The starting design is an antibody Fv modelled against an Activator of Hsp90 ATPase 1 family protein, with its heavy chain (HC) lying across the target's β-strands and its light chain (LC) meeting the neighbouring loops.

Target sequence: MYSTLRYTLESNGTTYENDNINASLLVELISNLELQEFVVLQPSELVEGSMYMQAAALEEPGQMVAEIRLQEGEDGFRHYSCRTTDTTGIIQWFLDYWGKQQLPQLESWQDITHEFD

Starting design: VH: QVQLVQSGAEVKKPGASVKVSCKASGYTFTIDYINWVRQAPGQGLEWMGWINPANGKTNYAQKVQGRVTMTADTSTSTAYMDLRSLRSDDTAVYYCARQVIIGLLRLIPVWGQGTTVTVSS VL: DIVMTQTPLSLSVTPGQPASISCKSSQSIVESDGYTYLYWYLQKPGQPPQLLIYKVSLRYSGVPDRFSGSGSGTDFTLKISRVEAEDVGIYYCMQLKDKRLTFGQGTKVEIK

Computed backbone of the complex, before any changes:
Amino acid sequence: MYSTLRYTLESNGTTYENDNINASLLVELISNLELQEFVVLQPSELVEGSMYMQAAALEEPGQMVAEIRLQEGEDGFRHYSCRTTDTTGIIQWFLDYWGKQQLPQLESWQDITHEFD
Amino acid sequence: QVQLVQSGAEVKKPGASVKVSCKASGYTFTIDYINWVRQAPGQGLEWMGWINPANGKTNYAQKVQGRVTMTADTSTSTAYMDLRSLRSDDTAVYYCARQVIIGLLRLIPVWGQGTTVTVSS
Amino acid sequence: DIVMTQTPLSLSVTPGQPASISCKSSQSIVESDGYTYLYWYLQKPGQPPQLLIYKVSLRYSGVPDRFSGSGSGTDFTLKISRVEAEDVGIYYCMQLKDKRLTFGQGTKVEIK
């Protein structure tokens, strides 16, 4: 039962607490990401093993990145990254993560865990 | 809303140690690195190292290797920098700074307010 | 560690005139991904550094378009097209390569 599950959302230094997060906000923030802008969405407890999901606009036109971190063991993690021009796809990943506690399919995502060693 | 708030000023004698704290708020402490940077009076910025709060791994600048220990307490979202065997040339303002890492976006935009450490006999 | 060398170390500028600051690295700072993580910071008196430019030439949010960065390999430049009173302070370049950071010595910019 997820009645105690809460999210926080960071967007460019602004923090939205659980009660201020909704689908319209997620759609608006992700649709309007500009270069150097990002969003980080974190649940209060693991969602299917995930600690958070984040996205940013990249400098290549229309290029964005979405990333997800999964807990691995007691003190470790794996970090996955997907670059895409499909903003609607990223929005759907965030809506599923927030509203349904569902992860994206990660098979095509790049494991970039080594970037954090 | 994203903030790093540091502990207050310290006055120390040579040979002592100092431990500066950096409390993060408004974001998930474990997702990004915390860097430590110091600045002696009238001098430039000097990187001291970073810690990854997610796994406790550290990377220290060569000049302070062996005298510094960086730690993180995830239960309080607080990073610590412990500098030992203090000398007068360790007198500086010590900053913590959040390193955001998302894809190719590697930013250090948010800095703590600084902690003045004075080492004098 | 990679040494970052700034020139000049001090600059006195008439308001409305351009300023240019050079930053040279002791070796190439191009990362294995092909990108260059070179930053410019402004530190105003009594304040922590504030980010101006990242990835050589990209302006951080809220930074006026009179600031521009350029360069490649080992040679980098920050330009201010028209210096204003609020631009007074010390400018630092910073590199990030192999997960390690180093700063230039700083360039103090003053109004004359």

All structures and effects on binding are computed rather than measured. Residues are numbered sequentially along each chain, not by an antibody scheme.

CDR-H3 occupies the centre of the interface. HC Ile102 rests against target Phe38, Gln54 and Ala56, HC Val100 and Leu105 also meet Phe38, and the backbones of HC Ile101 and Gly103 hydrogen-bond to target Gln54 and Glu67, respectively. On one flank, HC Val2, Gly26 and Arg98 hold the target segment from Glu10 to Thr15. On another, HC Tyr33, Asn52 and Arg106 join LC Lys99 around the target's C-terminus.

The HC L105N variant is predicted to engage the target about as strongly as the starting design, which serves as the reference until a variant improves on it. Leucine lies against target Gln36 and Phe38, whereas asparagine only grazes Gln36, Glu37, Ala56 and Ala57. New contacts may compensate, as HC Ile102 reaches target Ala55 and LC Tyr54 gains a hydrogen bond to Gln36.

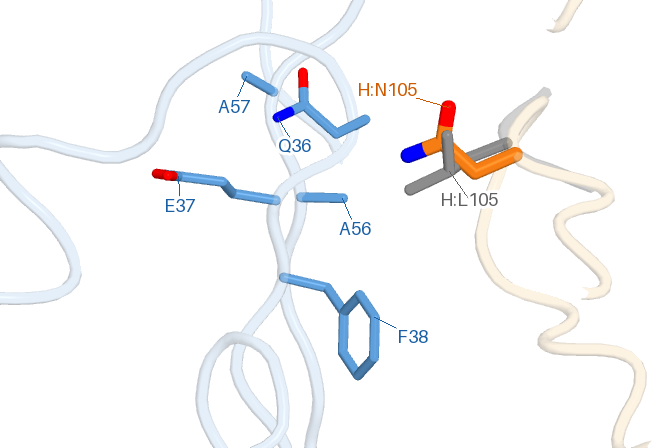
HC L105N is shown with the old side chain in gray, the new one in orange, and target Gln36, Glu37, Phe38, Ala56 and Ala57 in blue. Each close-up shows one of several predicted models, with close polar atoms joined by dashes; the text counts only contacts that most of the models share.

In the model, LC S61Q renders the binder neither more nor less potent at binding. Serine and glutamine at this CDR-L2 position both merely brush target Gln36, so the longer polar side chain finds no new partner.

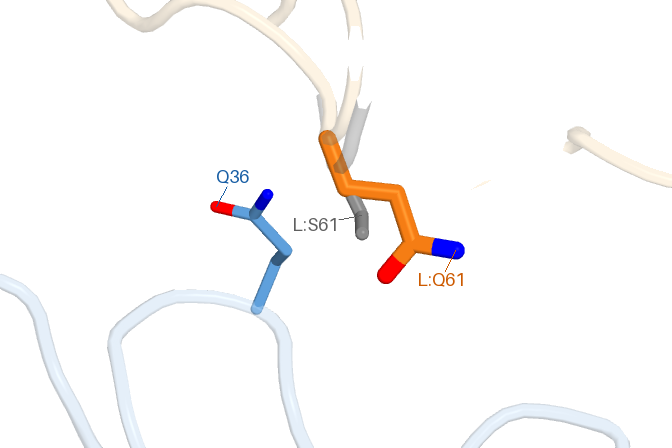
LC S61Q is shown beside target Gln36.

The sequence containing LC L58F is expected to bind with much the same tightness. The phenylalanine in CDR-L2 keeps leucine's contact with target Leu35 and extends to Glu59, but an aromatic ring probably gains little from an acidic neighbour.

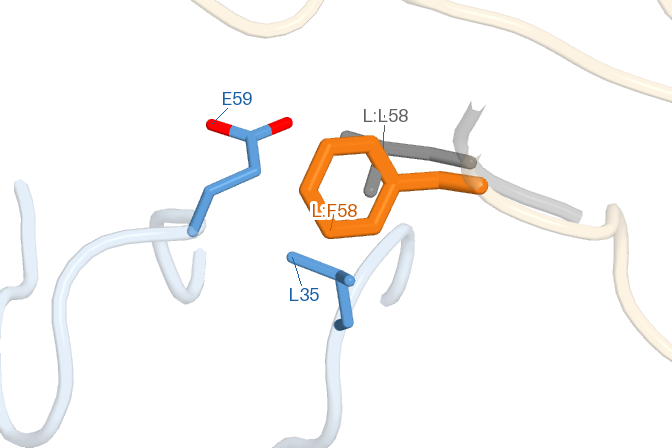
LC L58F is shown with target Leu35 and Glu59.

LC S61L appears to have no effect on predicted binding. Leucine settles against target Asn12 and Gln36, where serine only skimmed the latter, but LC Tyr60 loses its own contact with Gln36. One contact may simply replace another.

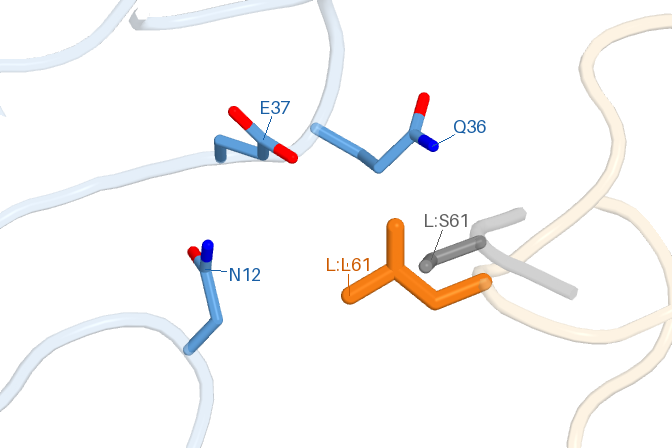
LC S61L is shown with target Asn12, Gln36 and Glu37.

The model suggests that HC I101F with HC R106T leaves affinity about where it was. Phenylalanine preserves both the backbone hydrogen bond to target Gln54 and the contact with Phe116. Threonine gives up arginine's salt bridge to target Glu115, and HC Tyr33 loses its bond to that residue's backbone, which suggests that neither link is essential.

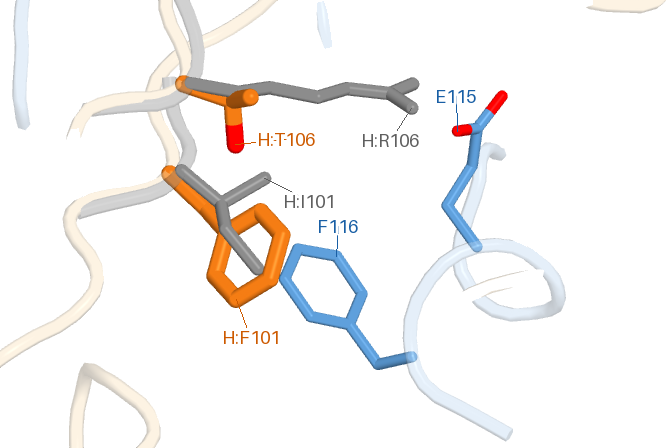
HC I101F and R106T are shown with target Glu115 and Phe116.

Against the reference, HC T30E with LC K55E is predicted to leave binding essentially unchanged. HC Glu30 loses the backbone hydrogen bond that threonine made to target Arg69, while LC Glu55 replaces a salt bridge to target Glu59 with a pairing of like charges. The bridge from HC Arg106 to target Glu115 also goes, although LC Lys99 gains a bond to the Glu115 backbone. The contacts do not readily explain this tolerance.

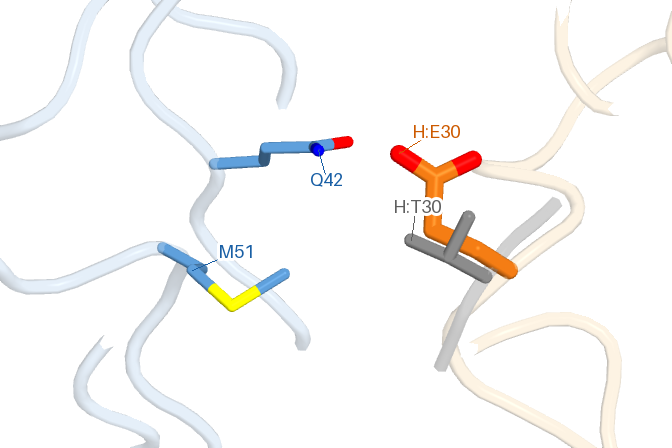
HC T30E is shown with target Gln42 and Met51.

The variant combining HC Y33F and LC Y60L is computed to engage the target more strongly, and it becomes the reference. In CDR-H1, phenylalanine stays against target Phe116 but lacks the hydroxyl for tyrosine's bonds to the backbone of Glu115 and Phe116. In CDR-L2, leucine maintains the contact with target Gln36, which HC Leu107 now also reaches. Closer nonpolar fit may outweigh the lost hydrogen bonds, though neither mutation can be credited alone.

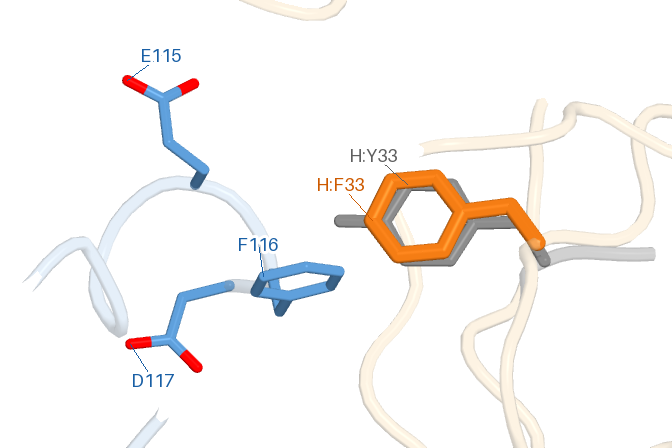
HC Y33F is shown with target Glu115, Phe116 and Asp117.

HC I102P renders the modelled binder less potent at binding and is not retained. The residue leaves target Phe38, Gln54 and Ala56 for Glu115, while HC Val2, Gly26 and Thr28 lose contacts with target Gly13, Thr15 and Gln42, respectively. Proline restricts the backbone and may reshape CDR-H3 enough to shift the whole Fv.

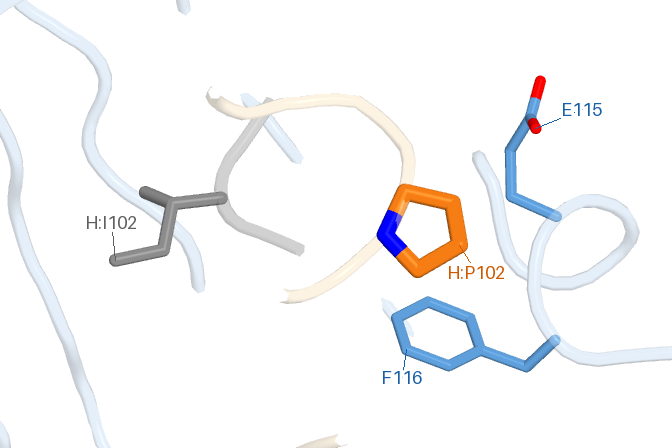
HC I102P is shown near target Glu115 and Phe116, with the old binder superimposed on the new pose.

The sequence containing HC L104N is predicted to bind more tightly and takes over as the reference. Leucine at this CDR-H3 position leans on target Arg83, whereas asparagine sits lightly among Leu58, Glu59, Glu60 and Arg83. A polar amide plausibly suits this largely charged patch better than a hydrophobic side chain, even without a firm bond.

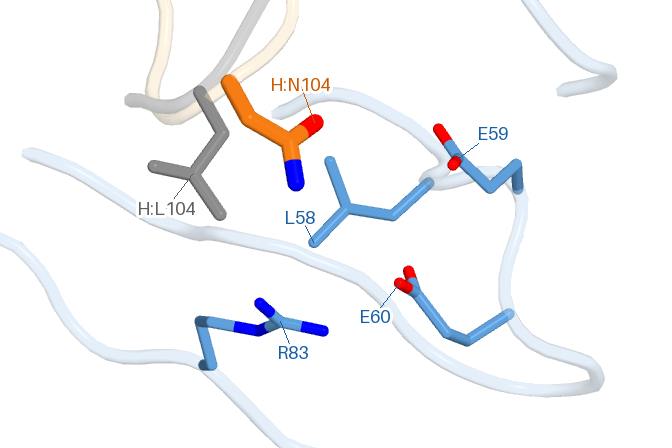
HC L104N is shown with target Leu58, Glu59, Glu60 and Arg83.

HC R106Y appears to make no real difference to computed binding, so arginine stays. Tyrosine exchanges the salt bridge with target Glu115 for a hydrogen bond. Changes elsewhere may cancel: HC Val2 gains a backbone bond to target Gly13, for example, while HC Leu105 loses contact with target Phe38.

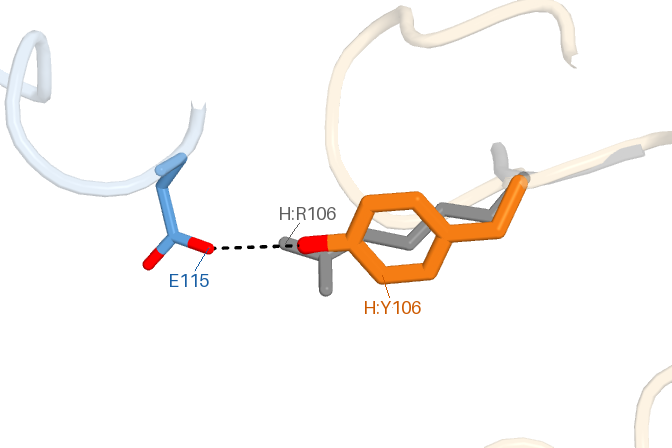
HC R106Y is shown beside target Glu115.

The model suggests that HC I31L with HC I102F leaves affinity lower than before, and the pair is dropped. Leucine keeps isoleucine's contacts with target Val40 and Tyr52. Phenylalanine retains target Phe38, Gln54 and Ala56 and adds Ala55, Val65 and Glu67, yet HC Val2, Gly26 and Arg98 lose their respective links to target Gly13, Thr15 and Glu10. The larger ring may lever that flank away, although the two mutations are not tested separately.

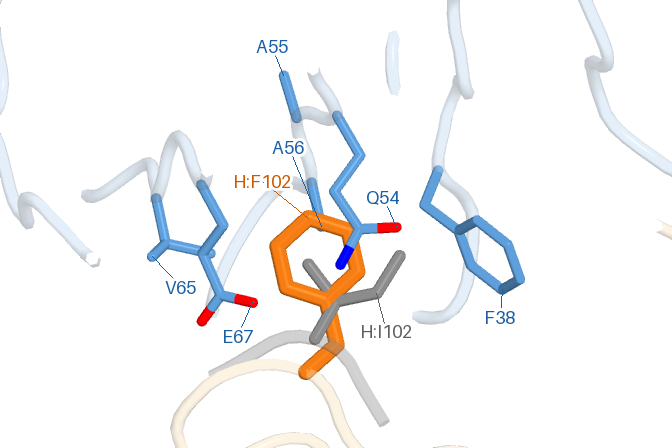
HC I102F is shown with target Phe38, Gln54, Ala55, Ala56, Val65 and Glu67.

Relative to the reference, LC L60A is predicted to give an equivalent binder, and leucine is kept. Alanine scarcely reaches target Gln36, against which leucine rests, but the backbone of LC Ser61 gains a hydrogen bond to it. A large side chain therefore seems unnecessary here.

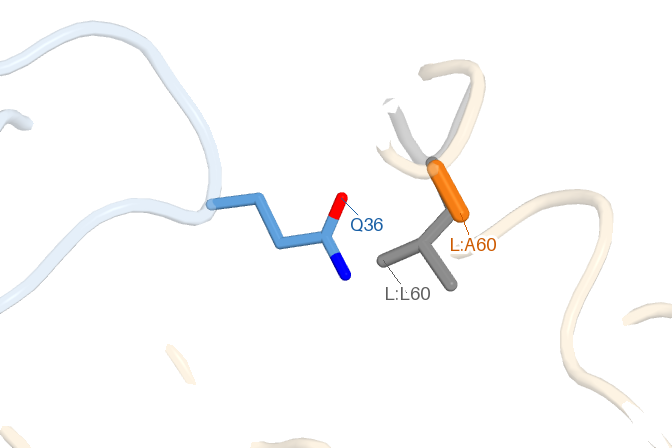
LC L60A is shown beside target Gln36.

The variant carrying HC G26T and HC I102Y is expected to engage the target far less strongly, and the reference stands. Threonine preserves glycine's backbone bond to target Thr15. Tyrosine keeps isoleucine's partners, reaches target Val40 and hydrogen-bonds to Gln54, but HC Val100 and Leu105 both come away from target Phe38, and HC Val2 from Gly13. Crowding by the ring would fit the earlier phenylalanine variant, though replacing a flexible glycine may also contribute.

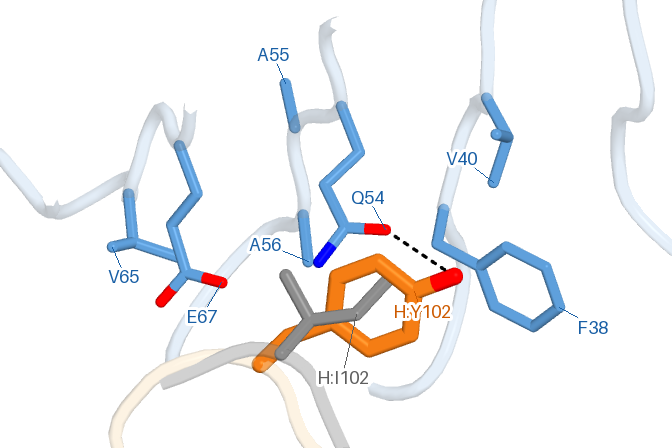
HC I102Y is shown with target Phe38, Val40, Gln54, Ala55, Ala56, Val65 and Glu67.

HC F29L is predicted to render the binder more potent at binding and is carried into the reference. Neither residue at this CDR-H1 position makes lasting contact with the target. HC Val2 gains a backbone bond to target Gly13 and LC Leu58 regains target Leu35, while HC Ile31 loses target Val40. The effect is presumably indirect, perhaps through the way the smaller side chain seats the loop.

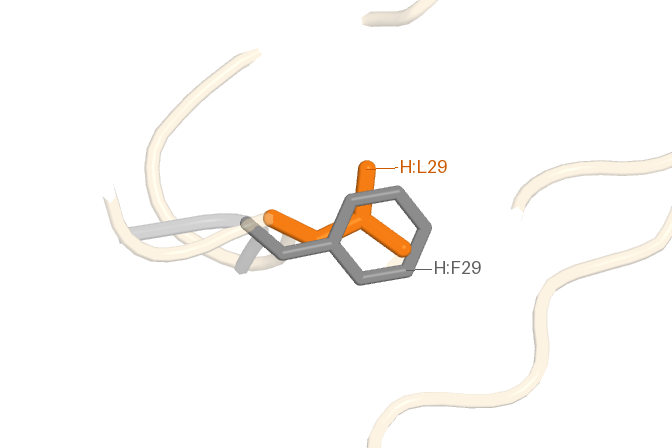
HC F29L is shown with no target residue near enough to be drawn.

The sequence containing HC I31T and HC N104S binds with about the same computed tightness, leaving the reference in place. Threonine meets target Tyr52 as isoleucine does. Serine skims target Leu58 and Glu59, where asparagine skims Leu58, Glu60 and Arg83, consistent with a loosely held position that accepts small polar residues.

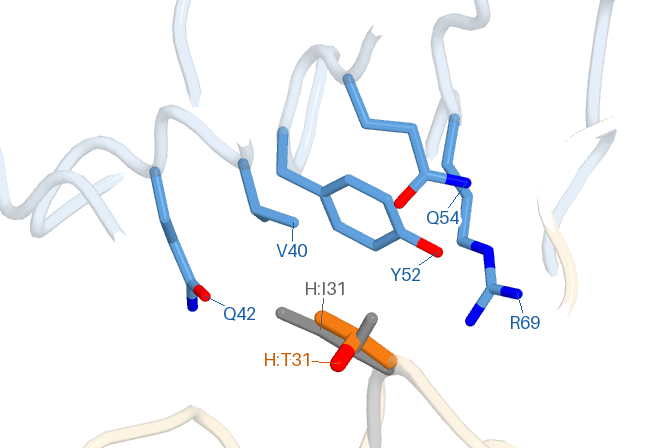
HC I31T is shown with target Val40, Gln42, Tyr52, Gln54 and Arg69.

The best design overall carries HC F29L, Y33F and L104N together with LC Y60L. It is predicted to bind far better than the starting design, and its interface is modelled with confidence.

Final design: VH: QVQLVQSGAEVKKPGASVKVSCKASGYTLTIDFINWVRQAPGQGLEWMGWINPANGKTNYAQKVQGRVTMTADTSTSTAYMDLRSLRSDDTAVYYCARQVIIGNLRLIPVWGQGTTVTVSS VL: DIVMTQTPLSLSVTPGQPASISCKSSQSIVESDGYTYLYWYLQKPGQPPQLLIYKVSLRLSGVPDRFSGSGSGTDFTLKISRVEAEDVGIYYCMQLKDKRLTFGQGTKVEIK

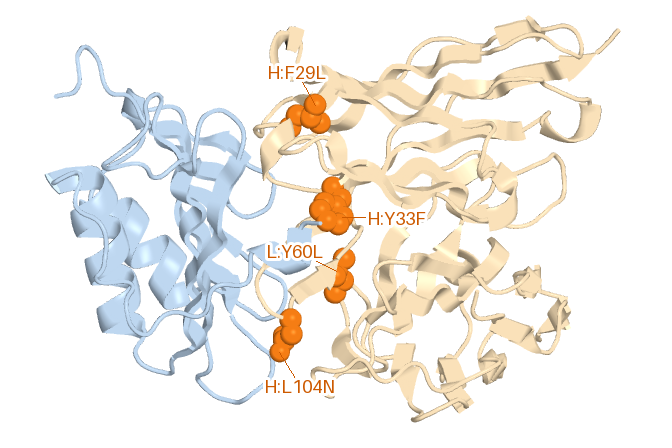
The final complex is shown with the target in pale blue, the binder in pale orange and the side chains that differ from the start as orange spheres.

Against this target, the predictions favor an aliphatic centre in CDR-H3, with HC Val100, Ile102 and Leu105 gathered around target Phe38 and the loop backbone bonded to Gln54 and Glu67. Isoleucine is the preferred residue among those tried at HC 102, whereas HC 105 tolerates asparagine. They also favor preserving the hold of HC Val2, Gly26 and Arg98 on target Glu10, Gly13 and Thr15, part of which is lost in every variant with weaker predicted binding.

Around that centre, the favored design has a small polar residue at HC 104 beside target Glu60 and Arg83, and leucine at HC 29 within CDR-H1. Phenylalanine at HC 33 against target Phe116 and leucine at LC 60 against Gln36 are favored as a pair, although alanine serves about as well at the latter. The salt bridges to target Glu59 and Glu115 appear dispensable, and larger side chains at LC 58 and 61 bring no predicted gain. The substitutions to avoid are proline at HC 102 and probably aromatic residues there, whose extra local contacts come with losses elsewhere in the interface.